The target is a chemotaxis phosphatase CheX-like domain-containing protein from an unclassified member of the Verrucomicrobiota.

Target sequence: MSADNISTLVNVTIEVLEGYAFMLGDSPKTGGTPVVLADPSWVVTISFAGSRAGSIGMVVSPALARQAAANLYAGGPAEISDDQAQDAVKELLNIVCGHYLHKDEANEAVIDFAAPALQSVTREGAVRYVNGKPQAALVVEGHPLLLFIED

Starting binder sequence: HSPSEEEEEAARRELVAAVMEEAEEISEKLEAAVERKEALGGRIDPEIEAEVEELAAQLYALLEIFRANLKFVTDRQKEQFVEQLPIVRKGQQ

Predicted complex (target, then binder):
Amino acid sequence: MSADNISTLVNVTIEVLEGYAFMLGDSPKTGGTPVVLADPSWVVTISFAGSRAGSIGMVVSPALARQAAANLYAGGPAEISDDQAQDAVKELLNIVCGHYLHKDEANEAVIDFAAPALQSVTREGAVRYVNGKPQAALVVEGHPLLLFIED
Amino acid sequence: HSPSEEEEEAARRELVAAVMEEAEEISEKLEAAVERKEALGGRIDPEIEAEVEELAAQLYALLEIFRANLKFVTDRQKEQFVEQLPIVRKGQQ
């Protein structure tokens, strides 16, 4: 049980954003302005069970989600609906979860994970939701993204 | 007389090819600049910092054009462009 689970989640998320959404993300600069979550924010989670049980999630802005949807659904130049934006970040989290579990477990393990869930919250609600959980912030092309792990 | 649909698609594919070529050139320059920055061992050279920042901004601008034309990008071109992106992140640190 590595204490580096949040670091693994960060690295996997950056790789997935680049490879599937063509979006650049990185950790905030040391000594820079603290990351401020959007208001509202979307809290997206995915649970898994099997040889290991738990949940991971991310807090994203609707604007980040809209950009991700535009990139993922490239044949749809029309306005991105909230449903499409929500579907995009759910799909990205599903991909992230698969990669995260692969790097954290031997390939022989069988792990089932559920469909991702999403809820809209205030900035303060998001802060309360992740309080006390392992977490890390990213900046994705100017948008805040907060990763977290649930036990 | 408007270009035919076939002519417009060919122009877009040509644009994508040009973006790919320019991105490779900028990426090579950015790698070299980042190596020079790292060779300073923590010292700051404003000219190197400005060069890294400018090259990263140029590569990001190319990424935006790339994303606007994803319909005309092959899977191999997507893989090739993605390989350039880690150096942009390193340059923006």

The structures and the changes in binding described here are all predictions of a computational model; none has been measured.

### Trial 1: F66V, L70Y and R89N

Three edits are made together to the starting design, which serves as the first reference: F66V and L70Y on the binder's second helix, and R89N on its third. The combination ranks far lower than the reference, which stays in place.

In the reference, the binder's Phe66 packs against the target's Phe22, and Leu70 covers Phe22, Asn71 and Ala74. Arg89 lies against the target's Ile14, Glu18 and Asp26 and forms a salt bridge with Glu18. The model finds no reliable placement for the triple variant, so its new contacts cannot be read. One likely factor is charge: Asn is neutral and cannot keep the salt bridge to Glu18. The three edits are not separated, so none can be blamed alone.

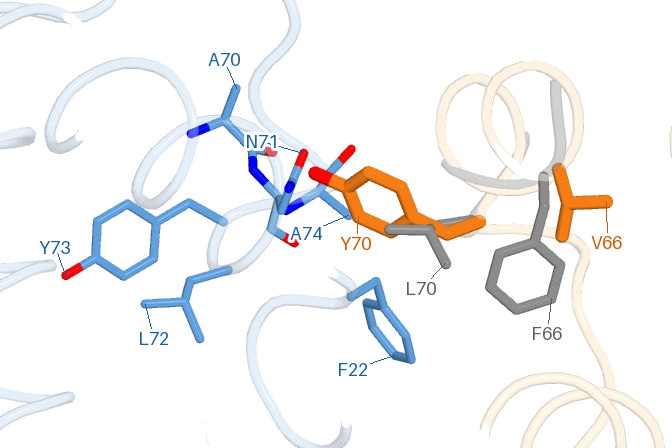
Close-up of F66V and L70Y, laid onto the earlier design's pose, with the old side chains gray, the new ones orange, and target residues including Phe22, Asn71 and Ala74 blue. Dashes in these pictures mark polar contacts in a single prediction; a bond that most other predictions lack is treated as absent in the text.

### Trial 2: R67H, L85S and V88I

The next edits are R67H on helix 2, with L85S and V88I on helix 3. Together they are predicted to be strongly deleterious, and the starting design remains the reference.

Arg67 does several jobs in the reference. Its side chain hydrogen-bonds to the backbone of the target's Phe22 and packs on that residue, and it forms a salt bridge with the target's Glu141. Leu85 packs on Glu18 and Leu24, and Val88 on Leu24. The variant's position on the target is too uncertain to show what replaces these contacts. Ser is small and polar, so L85S probably gives up nonpolar contact with Leu24, but the trial cannot weigh that against the other two edits.

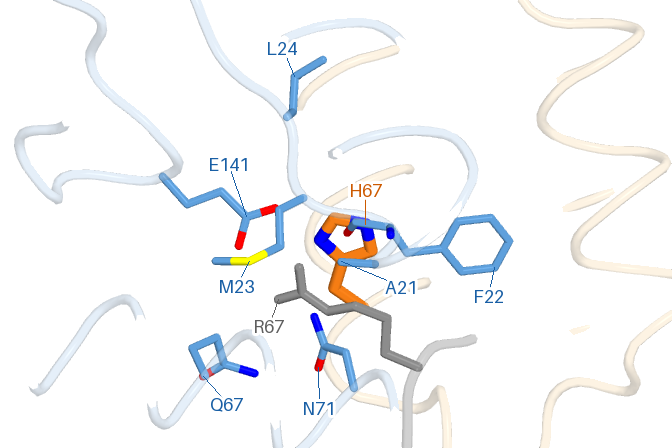
Close-up of R67H, with target residues including Phe22, Leu24 and Glu141.

### Trial 3: L63R, L70F and Q92R

Here L63R and L70F change helix 2, while Q92R falls near the end of helix 3. By the score this variant is far inferior to the reference, which is kept.

The binder's Leu63 packs on the target's Leu24, and Leu70 on Phe22, Asn71 and Ala74. Gln92 makes only slight contact with the target's Lys29. No trustworthy arrangement of the variant emerges, so the fate of these contacts is unknown. L63R plausibly hurts by setting a positive charge where a nonpolar side chain had met Leu24. L70F keeps a nonpolar side chain, but its own effect is hidden by its companions.

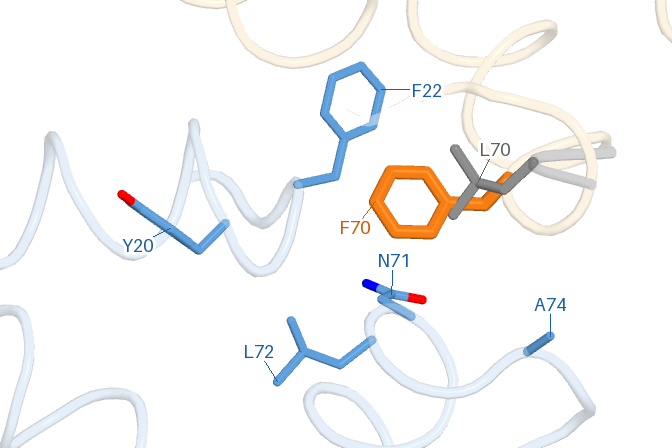
Close-up of L70F, with target residues including Phe22, Asn71 and Ala74.

### Trial 4: R67Q, V82Y and L85M

This trial combines R67Q on helix 2 with V82Y and L85M on helix 3. The result ranks far below the reference, and the starting design is again carried forward.

Arg67 is the residue that links the target's Phe22 and Glu141. Val82 packs on the target's Glu18, Gly19 and Phe22, and Leu85 on Glu18 and Leu24. The model is not sure how the variant would sit, so there are no new contacts to compare. Gln has no charge, so R67Q would remove the salt bridge to Glu141, a probable cost. Tyr is also much larger than Val, and the trial does not show which edit matters most.

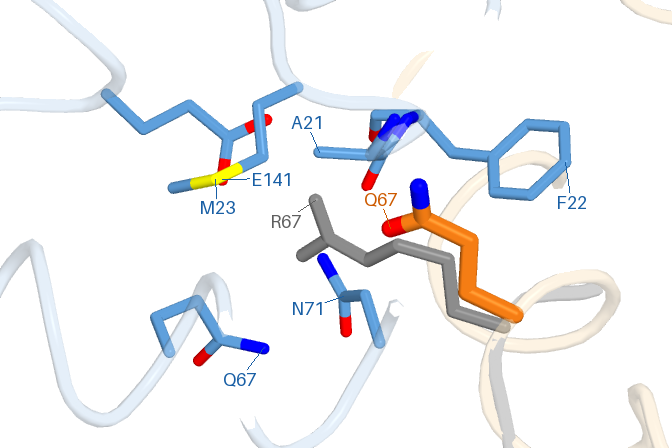
Close-up of R67Q, laid onto the earlier design's pose, with target residues including Phe22 and Glu141.

### Trial 5: K29E, A33V and Q92R

Two edits on the binder's first helix, K29E and A33V, accompany Q92R on helix 3. The variant is inferior by the score, plainly rather than drastically, and the reference does not change.

Neither Lys29 nor Ala33 of the binder has a lasting contact with the target, and Gln92 only grazes the target's own Lys29. With the variant's pose unresolved, the contacts do not explain the loss. Q92R does place a positive charge near the target's positively charged Lys29, which may be unfavorable, but the helix 1 edits could equally be responsible.

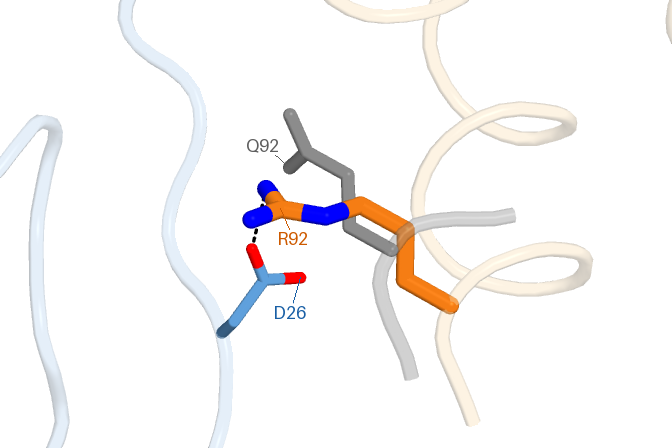
Close-up of Q92R, with the target's Asp26.

### Trial 6: L63Q, R67Y and R89W

L63Q and R67Y alter helix 2, and R89W alters helix 3. This set is predicted to be highly deleterious, leaving the starting design as the reference.

The reference uses Leu63 against the target's Leu24, Arg67 against Phe22 and Glu141, and Arg89 against Ile14, Glu18 and Asp26. Once more the model offers no dependable placement for the variant. Tyr and Trp can both pack, but neither carries the positive charge that Arg supplies, so the salt bridges to the target's Glu141 and Glu18 would go. That is a reasonable explanation, though L63Q also swaps a nonpolar side chain for a polar one.

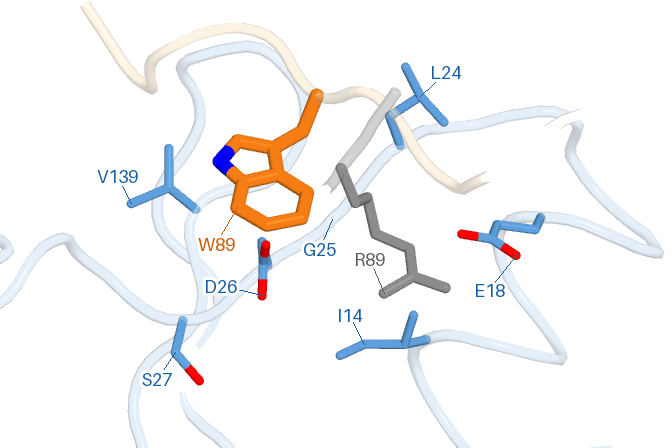
Close-up of R89W, laid onto the earlier design's pose, with target residues including Ile14, Glu18 and Asp26.

### Trial 7: Q93Y

A single edit, Q93Y, changes the last residue of the binder, in the loop after helix 3. It ranks higher than the starting design and becomes the new reference.

Gln93 had made only marginal contact with the target's Asp26. Tyr93 packs on Leu24, Gly25 and Asp26, and its side chain hydrogen-bonds to the backbone of Leu24, Val139 and Glu141. Elsewhere, the binder's Leu85 now also packs on Phe22, and Arg89 gains a salt bridge with Asp26. Tyr joins an aromatic ring to a polar hydroxyl, which probably lets it pack and hydrogen-bond at this site.

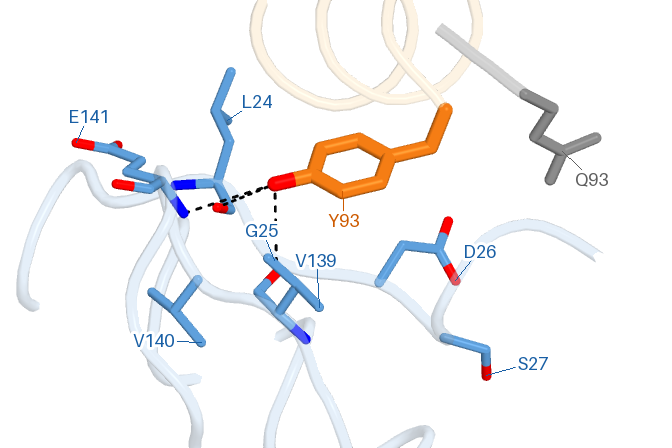
Close-up of Q93Y, with target residues including Leu24, Gly25, Asp26, Val139 and Glu141.

### Trial 8: Q84A

The edit Q84A, on helix 3, is tested alone against the Tyr93 design. It is far inferior by the score, so the reference holds.

Gln84 has no steady contact with the target, and the variant has no well-defined pose. The interface therefore gives no reason for so large a drop. Ala is smaller and lacks Gln's polar group, but what that group does in the binder cannot be read from these contacts. The lesson is one of caution: a residue that does not touch the target may still matter to the prediction.

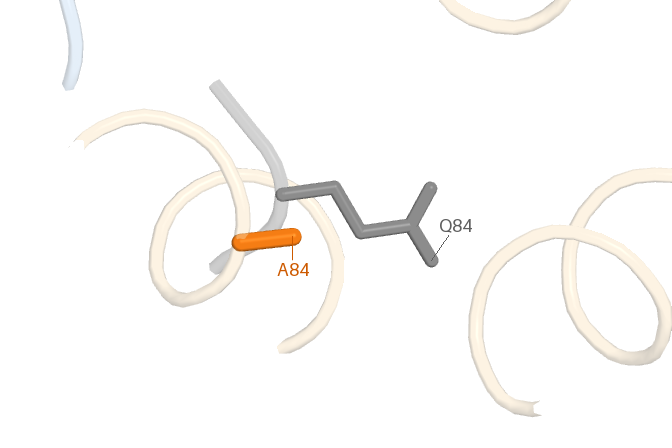
Close-up of Q84A, where no target residue is close enough to be drawn.

### Trial 9: K71Y

K71Y replaces a residue on helix 2, again as a lone edit. The variant ranks far lower, and the Tyr93 design is retained.

In the reference, Lys71 makes only a light contact with the target's Ala74. The prediction does not settle on a position for the variant, so any contact by Tyr71 is unknown. The edit trades a flexible, positively charged side chain for a bulky aromatic one, which may fit poorly here. Still, so slight a contact does not account for the size of the loss.

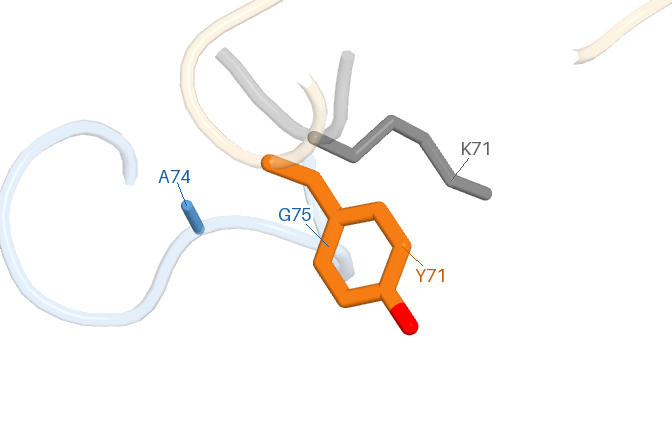
Close-up of K71Y, with the target's Ala74 and Gly75.

### Trial 10: L85F

On helix 3, L85F exchanges one nonpolar side chain for another. It is predicted to be severely deleterious, and the reference stays as it was.

Leu85 packs on the target's Glu18, Phe22 and Leu24. No firm pose is available to show where Phe85 would go. Because the edit stands alone, the loss belongs to it, and being nonpolar is evidently not enough at this position. The larger, rigid aromatic ring probably does not fit the space that Leu occupies.

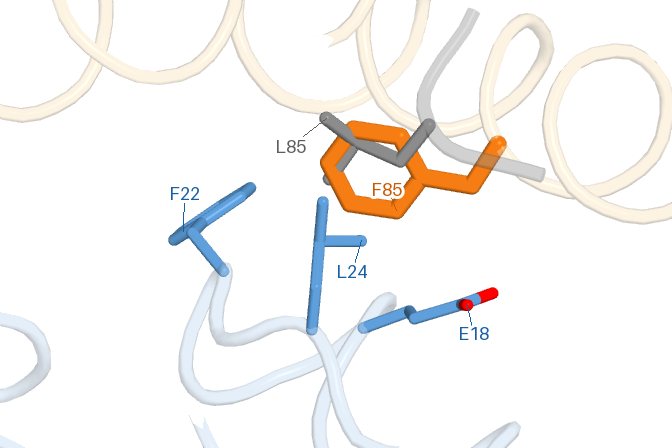
Close-up of L85F, with the target's Glu18, Phe22 and Leu24.

### Trial 11: V88L

V88L is another single edit on helix 3. It is superior by the score, and the design carrying both Tyr93 and Leu88 becomes the reference.

Val88 packs on the target's Leu24, and so does Leu88. The list of contacts is unchanged and does not by itself explain the gain. Leu is slightly larger than Val and equally nonpolar, so it may cover Leu24 more fully.

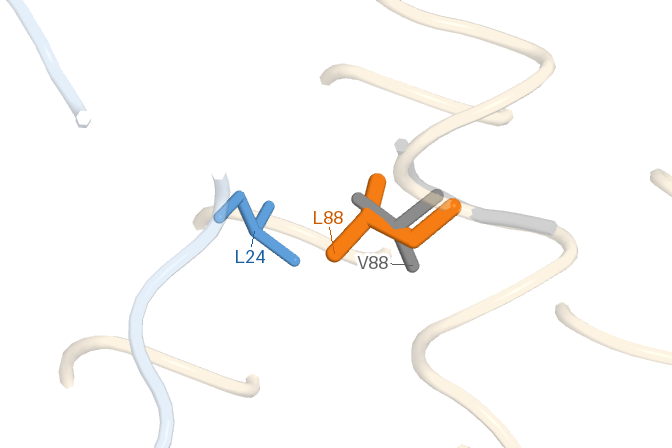
Close-up of V88L, with the target's Leu24.

### Trial 12: V82M

V82M, also on helix 3, is tried on the updated design. It ranks far lower than the reference, which is not replaced.

Val82 now packs on the target's Gly19 and Phe22. The variant's placement is left unresolved, so Met82 has no contacts to report. Met is nonpolar too, but longer and more flexible than Val. The likeliest inference is that this part of the interface favors a compact side chain.

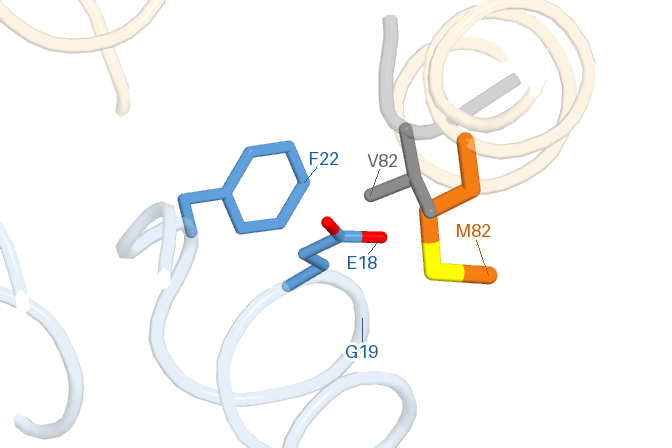
Close-up of V82M, with the target's Glu18, Gly19 and Phe22.

### Trial 13: V82W, P86K and Y93R

V82W and P86K on helix 3 are joined by Y93R in the final loop. The combination is far inferior by the score, and the reference is unchanged.

Val82 packs on the target's Gly19 and Phe22, while Pro86 only brushes Glu18. Tyr93 packs on Leu24, Gly25 and Asp26, and its side chain hydrogen-bonds to the backbone of Leu24 and Val139. The model cannot place the variant with confidence. Trp is far bulkier than Val, which may be costly beside Gly19 and Phe22, but the loss of Tyr93 could also contribute.

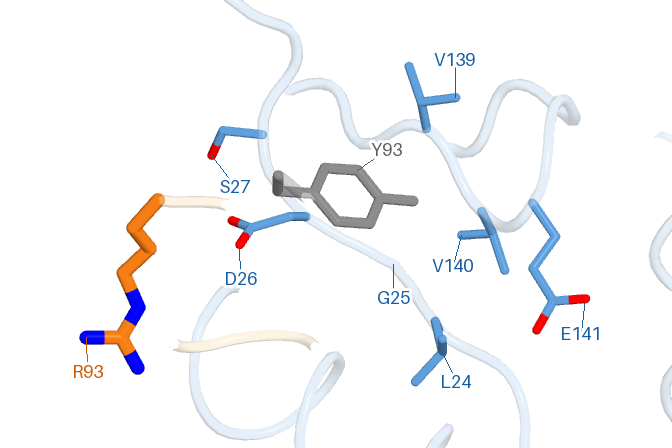
Close-up of Y93R, laid onto the earlier design's pose, with target residues including Leu24, Gly25, Asp26 and Val139.

### Trial 14: L70E

L70E returns to helix 2 as a single edit. It is predicted to be very deleterious, so the Tyr93 and Leu88 design continues as the reference.

Leu70 packs on the target's Phe22 and Asn71. What Glu70 would touch is unclear, since the variant has no settled pose. Here the loss can be assigned to one edit. A negative charge is probably a poor replacement for a nonpolar side chain against the aromatic Phe22.

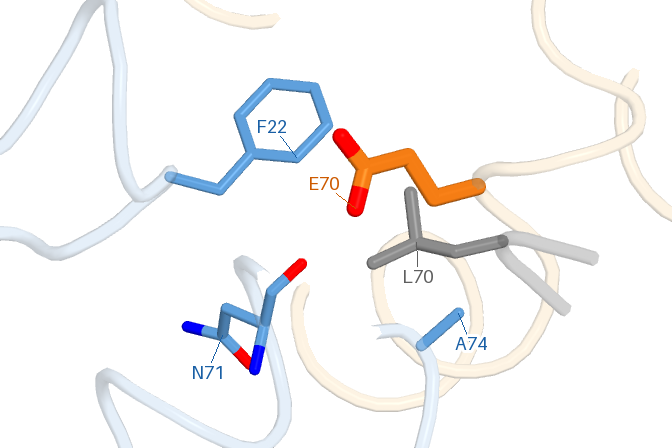
Close-up of L70E, with the target's Phe22, Asn71 and Ala74.

### Trial 15: E64L, F81M and Y93Q

E64L on helix 2 and F81M on helix 3 are combined with Y93Q, which restores the original Gln at the last position. The variant ranks higher than the reference and replaces it.

Neither residue 64 nor residue 81 has a steady target contact before or after the edits. Gln93 gives up Tyr93's packing and hydrogen bonds, keeping only faint contact with the target's Asp26 and Lys29. The binder's Tyr60 loses its hydrogen bond to Glu141, and Arg89 loses its packing on Glu18 and its salt bridge with Asp26. The one gain is Lys71 packing on Gly75. These contacts do not explain the improvement, and the trial cannot say which edit brings it.

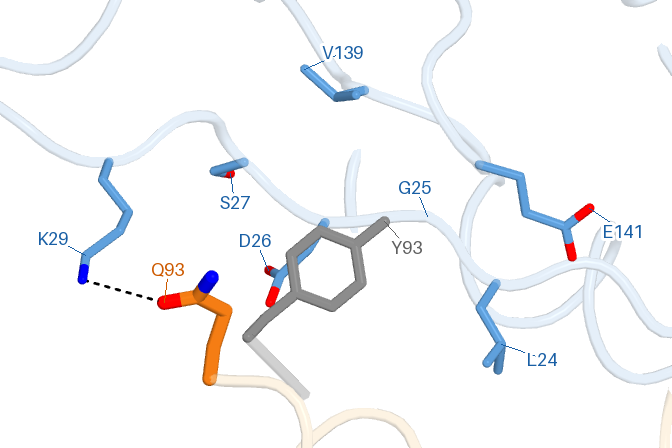
Close-up of Y93Q, with target residues including Leu24, Gly25, Asp26, Lys29 and Val139.

### The best design and what the target wants

The design from trial 15 is the best overall and ranks far higher than the starting one. It differs from the start by E64L, F81M and V88L.

Final binder sequence: HSPSEEEEEAARRELVAAVMEEAEEISEKLEAAVERKEALGGRIDPEIEAEVEELAAQLYALLLIFRANLKFVTDRQKEQMVEQLPILRKGQQ

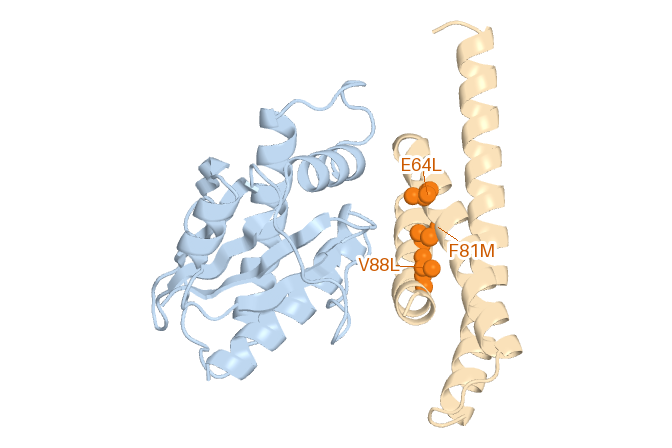
The whole final complex, with the target pale blue, the binder pale orange, and the side chains that differ from the start shown as orange spheres.

The predictions favor a nonpolar surface on helices 2 and 3 of the binder, built around the target's Phe22 and Leu24. Leu70 should stay nonpolar: Glu fails there alone, while Tyr and Phe fail only in company. Leu85 is best kept, since Phe fails alone and Ser and Met fail within combinations. Position 82 favors compact Val over Met, and the combinations with Tyr or Trp agree. Leu is preferred to Val at position 88. Phe66 packs on Phe22 throughout, though its one replacement, Val, is never tested alone.

Two positive charges complete the pattern. Arg67 pairs with the target's Glu141 and Arg89 with Glu18. Every trial that replaces either one ranks far lower, but always alongside other edits, so keeping both is sensible rather than proven.

Position 93 remains open. Tyr helps as a single edit, yet the best design has Gln there, alongside two other changes. Lys71 and Gln84 are best left alone, even though their contacts do not explain why. Above all, the predictions advise against charge in the nonpolar patch, oversized side chains at positions 82 and 85, and the assumption that a residue without target contacts is free to change.